The target is a bacterial SnoaL-like domain-containing protein.

Target sequence: MQQVLGQGFYGADYALTTNIQRDGHARRVDCNARLWRDAMNEQAIREALNTHWRASADGDLDAEHTIYADDAICDYPQSGERIHGRINLQALRGHHPGKPSGFAIRRIQGEGNLWITEYTINYQGRIAYTVSVMEFREGKVVHETQYFADPFEAPDWRSQWVERTA

Starting minibinder sequence: NEERIRRLAAAARDLIARLENLPPSDRRDSSIKMLRLMLKQLEIFLEEGLFDGEDTEEILDEFEEYYAKEERRVAAAEAQ

Backbone model:
């Protein structure tokens, strides 16, 4: 099978070179603009999360739930429960039988629209070690997954490899 | 839009200097990072001669909105 090449080689190479140069300029403009938008998104999300956890610690249910989209979903995988909607979630949290006596944020970390908060909730001396995984869309939480862990005694079998934290 | 870009770059440099005079905080550092990215974008526009077009206009509108909001926040912090 004969291949027809070489015709217009000069023009084809010139056009390809021009396209590569144009793509290079577009990539610089778009790349830096994306970095700026990512940083802005992170700043906005951190502010929203700080407000949310402060409201949660203060027991301000209305302020606490402003971060959620109307149809947000919250999952409790350990119990197999799913809460549909901000209104239901707020009602559930408002009827919680335990009254928190403190919140301690260990860290808030994320990238893009996926964010994790590690924290503890103190229920009058009983500590719940908690992780919240939040997915954002258009500045609102559309999905949250929460894990709650009770403390347990450090087992002896691994004591030679660990130190106890204060 | 060349003059607009140069004015915004000068304004952003001034706002960074004002932020650097505030007590350290995560928000201050985040704002400085944002403004430095804005400056880099404006420098790219100037270097490449990208003064006009809908993409440039949209980015400049976004930068000006951010600058105005952040300048008000910095001015409020300076008054304390």
């Amino acid at each position: 099978m004969q291949q027809v090449l070489g015709q217009g080689f000069y023009g084809a190479d010139y056009a390809l070179t021009t396209n590569i140069q144009r793509d290079g300029h577009a990539r610089r403009v778009d790349c830096n603009a994306r970095l700026w938008r990512d940083a802005m998104n992170e700043q906005a999300i951190r502010e929203a999360l700080n407000t949310h956890w402060r409201a949660s610690a203060d027991g301000d249910l209305d302020a606490e739930h402003t971060i959620y989209a109307d149809d947000a979903i919250c999952d409790y995988p350990q119990s197999g429960e799913r809460i549909h909607g901000r209104i239901n979630l707020q009602a559930l949290r408002g009827h919680h039988p335990g009254k928190p006596s403190g919140f301690a944020i260990r860290r808030i970390q994320g990238e893009g629209n996926l964010w994790i908060t590690e924290y503890t909730i103190n229920y009058q001396g009983r500590i719940a070690y908690t992780v919240s995984v939040m997915e954002f869309r258009e500045g609102k939480v559309v999905h949250e997954t929460q894990y709650f862990a009770d403390p347990f005694e450090a087992p002896d079998w691994r004591s030679q490899w660990v130190e106890r934290t204060a | 839009n060349e003059e607009r870009i140069r004015r915004l770059a000068a304004a952003a440099r001034d706002l960074i200097a004002r932020l650097e005079n505030l007590p350290p905080s995560d928000r201050r550092d985040s704002s400085i990072k944002m403004l430095r990215l804005m400056l880099k974008q404006l420098e790219i526009f100037l270097e490449e001669g990208l003064f006009d077009g809908e993409d440039t206009e949209e980015i400049l509108d976004e930068f000006e909105e951010y600058y105005a909001k952040e300048e008000r926040r910095v001015a409020a912090a300076e008054a304390q």

All structures and binding outcomes here are computed, and none comes from an assay.

Judged against the starting design, isoleucine in place of Leu37 (helix 2) with tyrosine in place of Ile59 (helix 3) confers no predicted change in binding. Like leucine, Ile37 packs against the target's Leu35 and Trp36 and makes a backbone hydrogen bond with its Asn32. Tyr59 reaches target Ala33 without apparent benefit, so the starting sequence remains the working design.

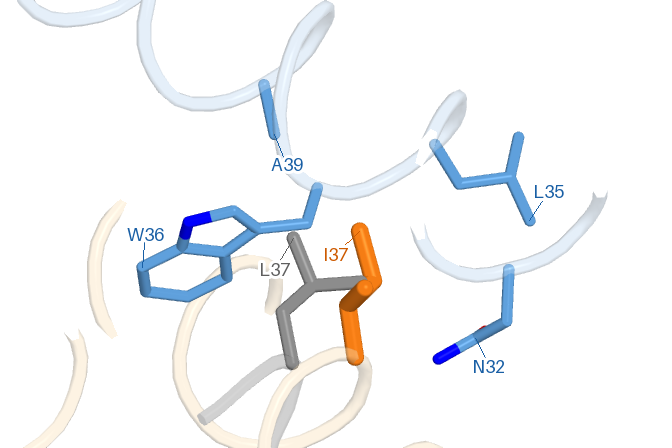
Isoleucine in place of Leu37 beside target Asn32, Leu35 and Trp36, with the old side chain gray, the new one orange and target residues blue. These views use one predicted model apiece and draw its polar contacts as dashes; the text counts only contacts that most of the models share.

When glutamine is introduced in place of both Arg27 and Glu47 on helix 2, predicted binding declines. The binder's Arg27 normally forms a salt bridge with target Glu47, and the binder's own Glu47 forms one with target Arg28. The neutral glutamines only graze these partners, and binder Glu62 also leaves target Trp36. Lost charge pairing is the likely cause, though either mutation could dominate.

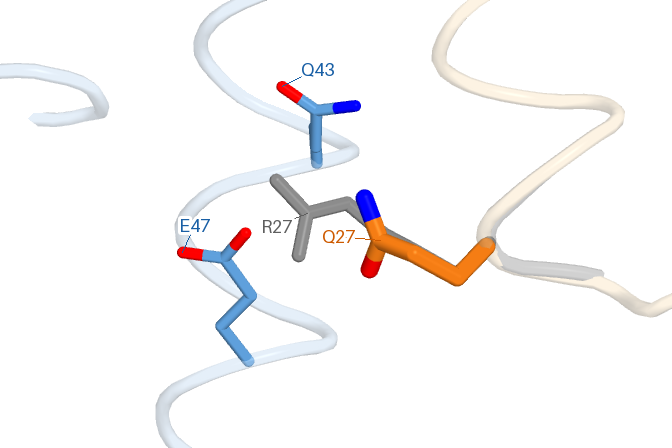
Glutamine in place of Arg27 near target Gln43 and Glu47, with the old binder overlaid on the new pose.

Per the model, a variant with phenylalanine in place of Leu37, valine in place of Ile59, glutamine in place of Glu62 and leucine in place of Phe63 probably lowers affinity sharply. No reliable bound arrangement emerges. Leu37, Glu62 and Phe63 all pack against target Trp36 in the working design, so reshaping them together may spoil the fit around that large ring.

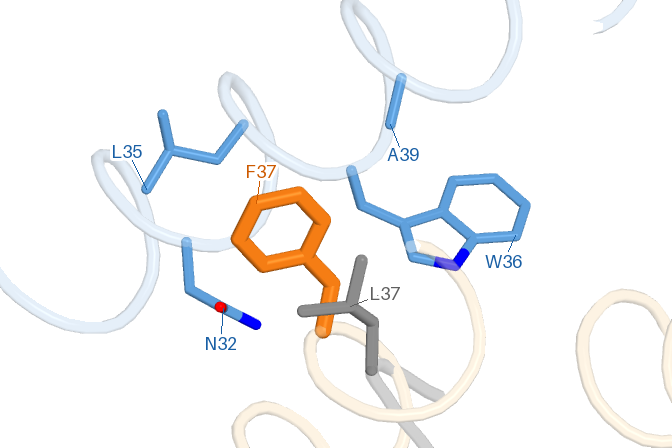
Phenylalanine in place of Leu37, with target Asn32, Leu35 and Trp36.

Judged against the working design, tyrosine in place of Phe45 (helix 2) with methionine in place of Phe63 (helix 3) confers improved predicted binding. Phe45 only brushes target Val29, whereas Tyr45 packs against it, now joined by binder Ile44 and Leu50. Flexible Met63 keeps the contact with target Trp36. Binder Ile59 also settles against target Arg37, while binder Glu48 lets go of target His25. Better burial of Val29 is a plausible source of the gain, and both mutations enter the working design.

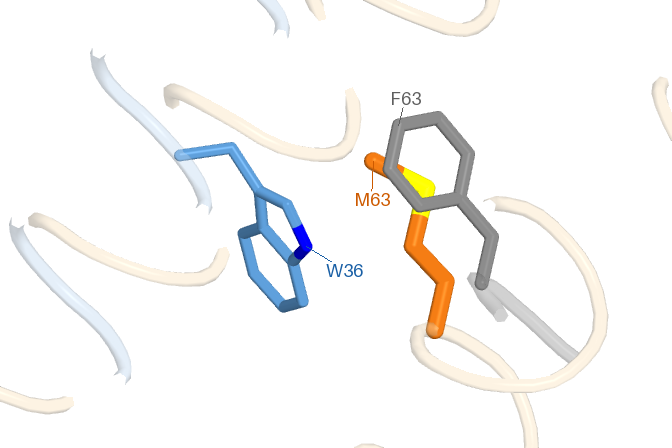
Methionine in place of Phe63 beside target Trp36.

When the working design takes alanine in place of Ser31, leucine in place of Met34, histidine in place of Lys40 and glutamate in place of Leu50, predicted binding declines steeply. The model cannot place this variant with confidence. Met34 on helix 2 ordinarily covers the target's Trp36, Ala39 and Met40, Lys40 lies against its Asn32, and Leu50 in the loop contacts its Val29. Putting a charge beside that hydrophobic valine is one suspect among several.

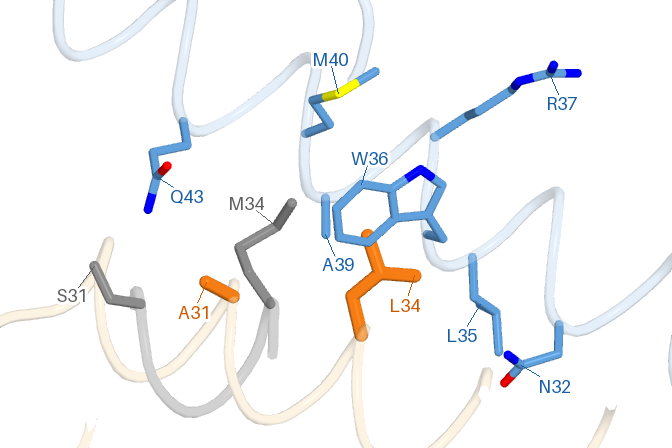
Leucine in place of Met34 and alanine in place of Ser31, overlaid on the earlier pose near target Trp36, Ala39, Met40 and Gln43.

Per the model, valine in place of Ser30, threonine in place of Ser31, valine in place of Met34 and serine in place of Glu71 together probably boost affinity. On helix 2, Val30 packs against target Gln43 where serine made a hydrogen bond, and Thr31 now hydrogen-bonds to that glutamine. The shorter Val34 gives up target Trp36 but keeps Ala39 and Met40. Position 71, on helix 3, has no lasting target contact either way.

Nearby, binder Tyr66 gains packing on target Met40, although binder Lys69 loses its salt bridge to target Glu47 and binder Glu70 comes close to that like charge. Compact, branched side chains may fit this stretch better, but no single mutation can take the credit. All four are carried forward.

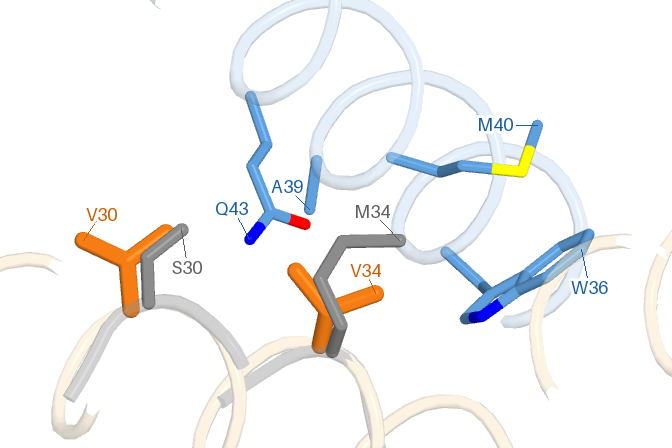
Valine in place of both Met34 and Ser30 near target Ala39, Met40 and Gln43, with the old binder overlaid on the new pose.

Judged against the updated working design, glycine in place of Asn1 with isoleucine in place of Leu46 confers no change in modelled binding. Neither the N-terminus nor this helix 2 position holds a steady target contact, before or after. Binder Ile59 picks up packing on target Ala33 and Trp36, but the variant is not adopted.

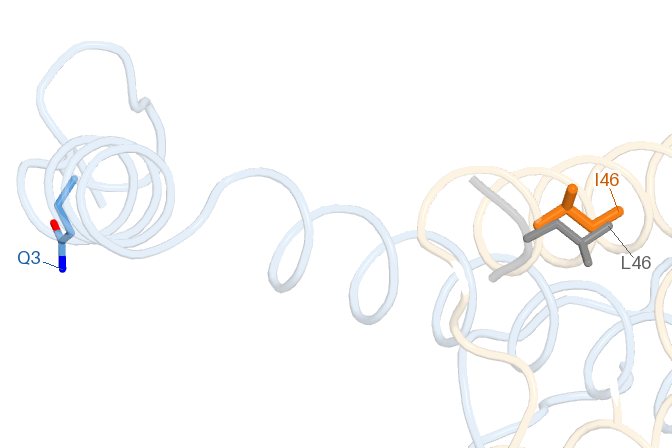
Isoleucine in place of Leu46, with target Gln3.

When tyrosine in place of Arg36 and proline in place of Arg73 are introduced, predicted binding falls heavily. No convincing complex is found. Arg36 on helix 2 has no regular target partner, while Arg73 on helix 3 pairs with target Glu47. Proline removes that charge and lacks the backbone NH that a helix needs, so it may distort helix 3, though the tyrosine could contribute too.

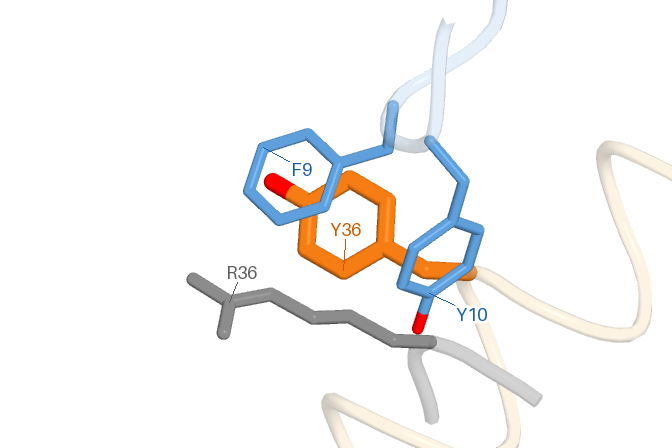
Tyrosine in place of Arg36, overlaid on the earlier pose with target Phe9 and Tyr10.

Per the model, lysine in place of Arg36, arginine in place of Lys40, leucine in place of Phe51 and lysine in place of Arg73 probably lower affinity. Lys73 preserves the salt bridge to target Glu47, and position 36 and loop position 51 remain without steady target contacts. Lys40 packs on target Asn32, but Arg40 instead brings its positive charge near target Arg28. That repulsion may outweigh the packing that binder Glu48 regains on target His25.

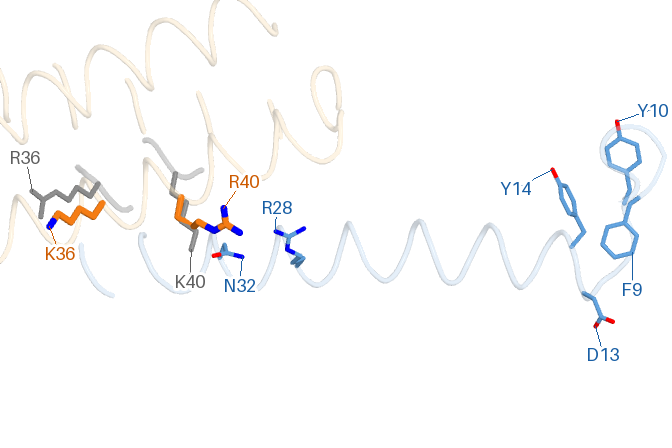
Arginine in place of Lys40 and lysine in place of Arg36, with target Phe9, Tyr10, Arg28 and Asn32.

Judged against the working design, serine in place of Val30 with phenylalanine in place of Met63 leaves predicted binding about level. Both are reversions: Ser30 hydrogen-bonds to target Gln43 again, and Phe63 packs on target Trp36. The pose shifts, with binder Met38 and Ile59 losing their contacts and binder Arg27 meeting target Gln43. Unless the two effects cancel, the earlier gains owe more to the other mutations, including Tyr45. The working design keeps Val30 and Met63.

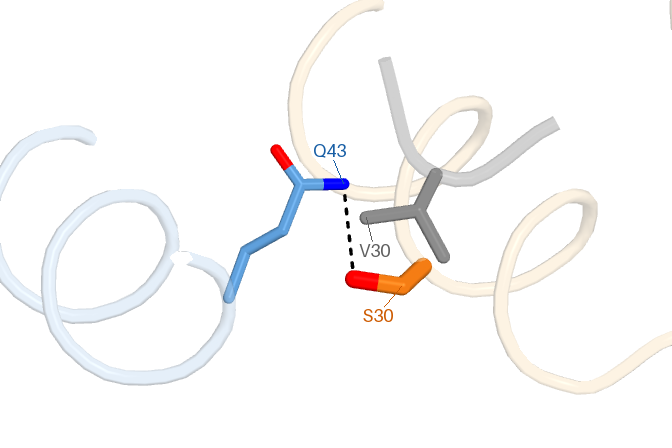
Serine in place of Val30 beside target Gln43.

When isoleucine in place of Leu37 is introduced with glutamine in place of Arg73, modelled binding holds steady. Ile37 again reproduces leucine's contacts, while Gln73 gives up the salt bridge to target Glu47. The binder moves, bringing its Val34 and Ile59 onto target Trp36. Either that packing compensates or the salt bridge is worth little, and neither mutation is kept.

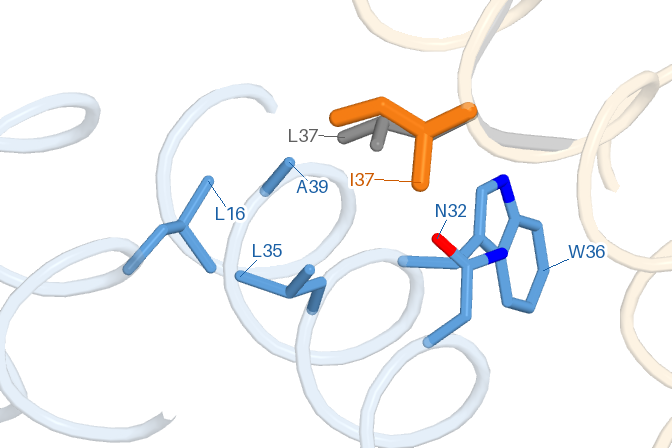
Isoleucine in place of Leu37 near target Asn32, Leu35 and Trp36, with the old binder overlaid on the new pose.

Per the model, threonine in place of Arg36, phenylalanine in place of Gln41, aspartate in place of Met63 and lysine in place of Tyr66 probably cut affinity severely. The variant has no dependable docking position. Gln41 on helix 2 hydrogen-bonds to target Asn32 and the backbone of target Val29 and Ala33, which a phenyl ring cannot do. On helix 3, charged side chains replace two residues that cover target Trp36, and Tyr66's hydrogen bond to target Gln43 is at stake too. Any of these could be costly.

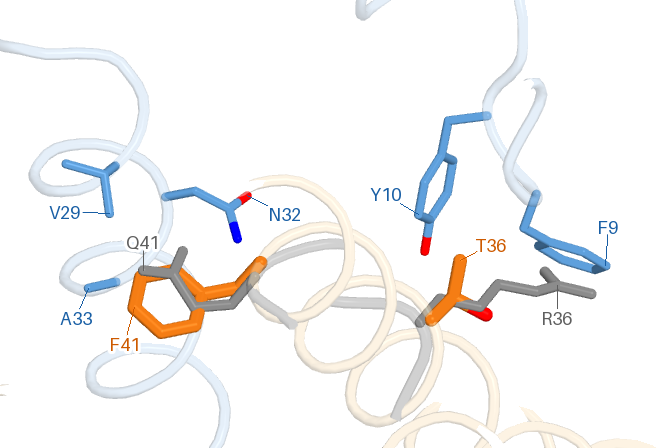
Phenylalanine in place of Gln41 and threonine in place of Arg36, overlaid on the earlier pose with target Phe9, Tyr10, Val29, Asn32 and Ala33.

Judged against the working design, glycine in place of Val34, arginine in place of Met38, histidine in place of Ile44 and threonine in place of Ile59 confer greatly diminished predicted binding. How this variant would sit is uncertain. Each original residue supplies hydrophobic packing: Val34 on target Ala39 and Met40, Met38 on target Trp36, Ile44 around target Val29, and Ile59 on target Arg37. The replacements probably strip away too much nonpolar surface, and glycine may also loosen helix 2.

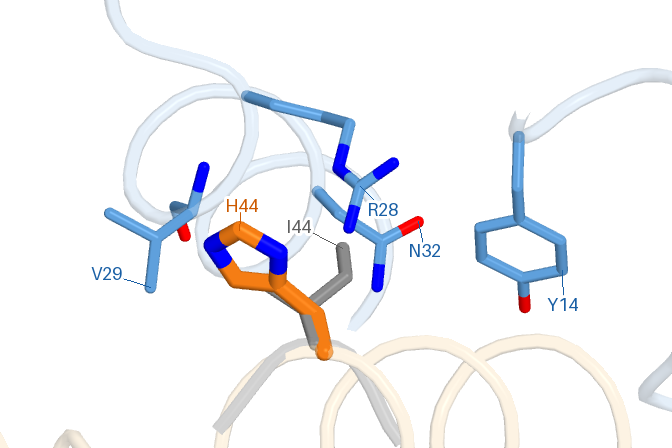
Histidine in place of Ile44, overlaid on the earlier pose with target Arg28, Val29 and Asn32.

When alanine in place of Leu46 and lysine in place of Glu58 are introduced, predicted binding drops sharply. The binder adopts a different pose. Glu58 on helix 3 makes only glancing contact with target Arg37, and Lys58 puts a like charge beside it, which suggests repulsion. Position 46 stays clear of the target, though shrinking it to alanine might weaken the binder's own packing.

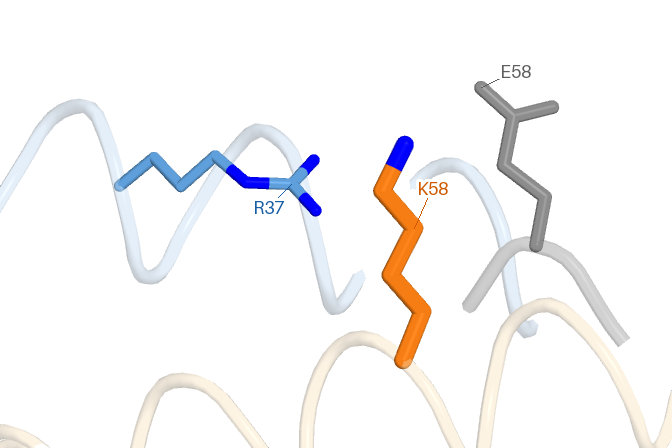
Lysine in place of Glu58 near target Arg37, with the old binder overlaid on the new pose.

Per the model, phenylalanine in place of both Glu62 and Met63 probably lowers affinity by a wide margin. No trustworthy pose results. Glu62 packs on target Trp36 and forms a salt bridge with target Arg37, and phenylalanine cannot supply that charge. Since Phe63 is tolerated in earlier designs, suspicion falls on position 62, or on crowding between two adjacent rings.

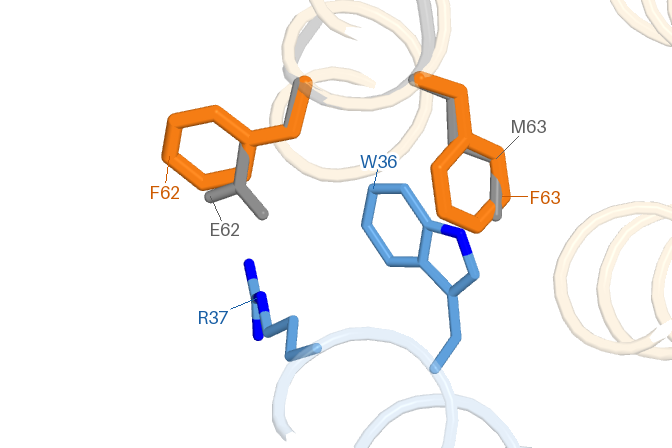
Phenylalanine in place of both Glu62 and Met63, overlaid on the earlier pose with target Trp36 and Arg37.

Judged against the working design, glutamate in place of Arg6, isoleucine in place of both Arg36 and Leu37, and valine in place of Ile59 confer diminished predicted binding. Positions 6 (helix 1) and 36 have no steady target contacts. Ile37 keeps its packing but this time lacks the backbone hydrogen bond to target Asn32, and the smaller Val59 only skims target Arg37. Because Ile37 is tolerated in two other variants, its companions here are the likelier cause.

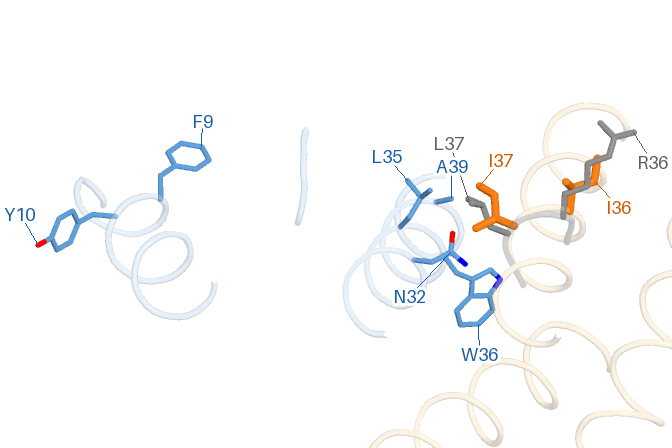
Isoleucine in place of both Leu37 and Arg36, with target Phe9, Tyr10, Asn32, Leu35 and Trp36.

When tyrosine in place of Met38 and tryptophan in place of Gly49 are introduced, modelled binding declines dramatically. Met38 on helix 2 packs against target Trp36, which the stiffer tyrosine hardly reaches. The pose shifts and binder Ile59 leaves target Arg37, despite a new salt bridge between binder Lys33 and target Glu42. Trp49 finds no lasting target contact and may strain a loop that relies on glycine's flexibility.

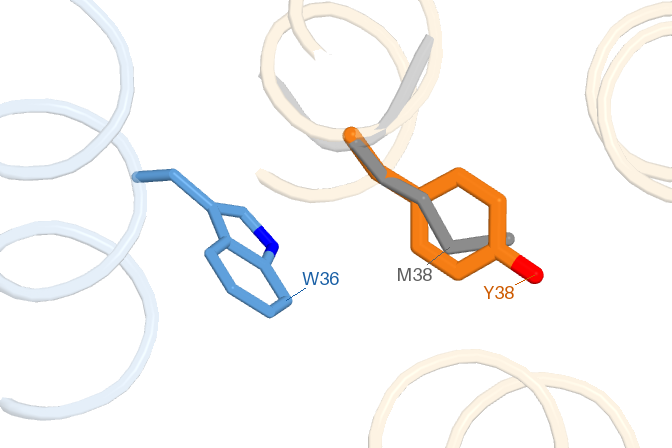
Tyrosine in place of Met38 near target Trp36, with the old binder overlaid on the new pose.

Per the model, lysine in place of Arg6 with aspartate in place of Arg73 probably does not alter affinity. Position 6 remains away from the interface, and Asp73 loses the salt bridge to target Glu47. With both glutamine and aspartate tolerated here, that bridge looks dispensable, and the earlier proline variant's decline probably has another cause. The working design stays as it is.

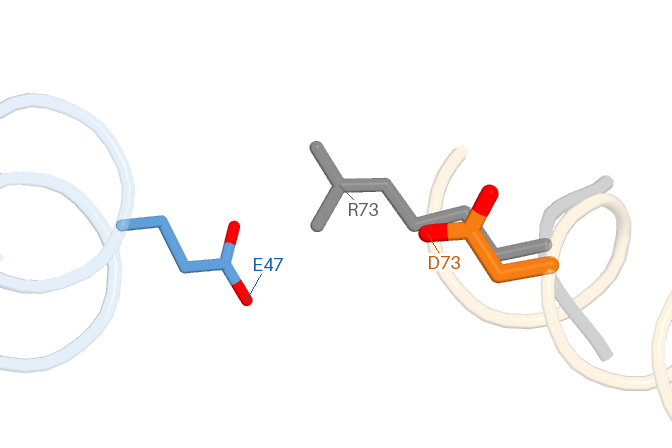
Aspartate in place of Arg73, with target Glu47.

The best design overall carries Val30, Thr31, Val34, Tyr45, Met63 and Ser71. It is predicted to bind far better than the starting design, with a confidently modelled interface.

Final sequence: NEERIRRLAAAARDLIARLENLPPSDRRDVTIKVLRLMLKQLEIYLEEGLFDGEDTEEILDEMEEYYAKESRRVAAAEAQ

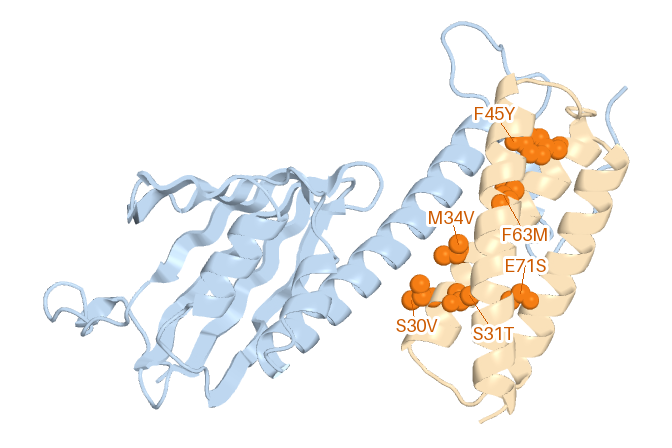
The final complex, with the target pale blue, the binder pale orange and side chains that differ from the start as orange spheres.

The predictions favor a binder that lays helices 2 and 3 along the target's helical surface from Arg28 to Glu47, though the mutations always come in groups, so individual roles are inferred. Target Trp36 is best surrounded by nonpolar side chains: leucine or isoleucine at binder position 37, methionine at 38, methionine or phenylalanine at 63, and tyrosine at 66. Binder Ile44, Tyr45 and Leu50 cover target Val29, while compact Val34 suits target Ala39 and Met40.

For polar contacts, the models favor binder Gln41 hydrogen-bonding around target Asn32, and Thr31 and Tyr66 meeting target Gln43, with valine or serine at position 30. They also favor opposite charges: binder Arg27 facing target Glu47, binder Glu47 and Glu48 facing target Arg28, and binder Glu62 facing target Arg37. Position 73 needs no particular charge.

The changes to avoid, by these predictions, are lysine at binder position 58 or arginine at 40, where each approaches a target arginine, and charged or polar replacements in the hydrophobic patches. New aromatic rings at 37, 38, 41 or 62, proline in helix 3 and tryptophan at loop position 49 also appear only in variants predicted to bind much more weakly.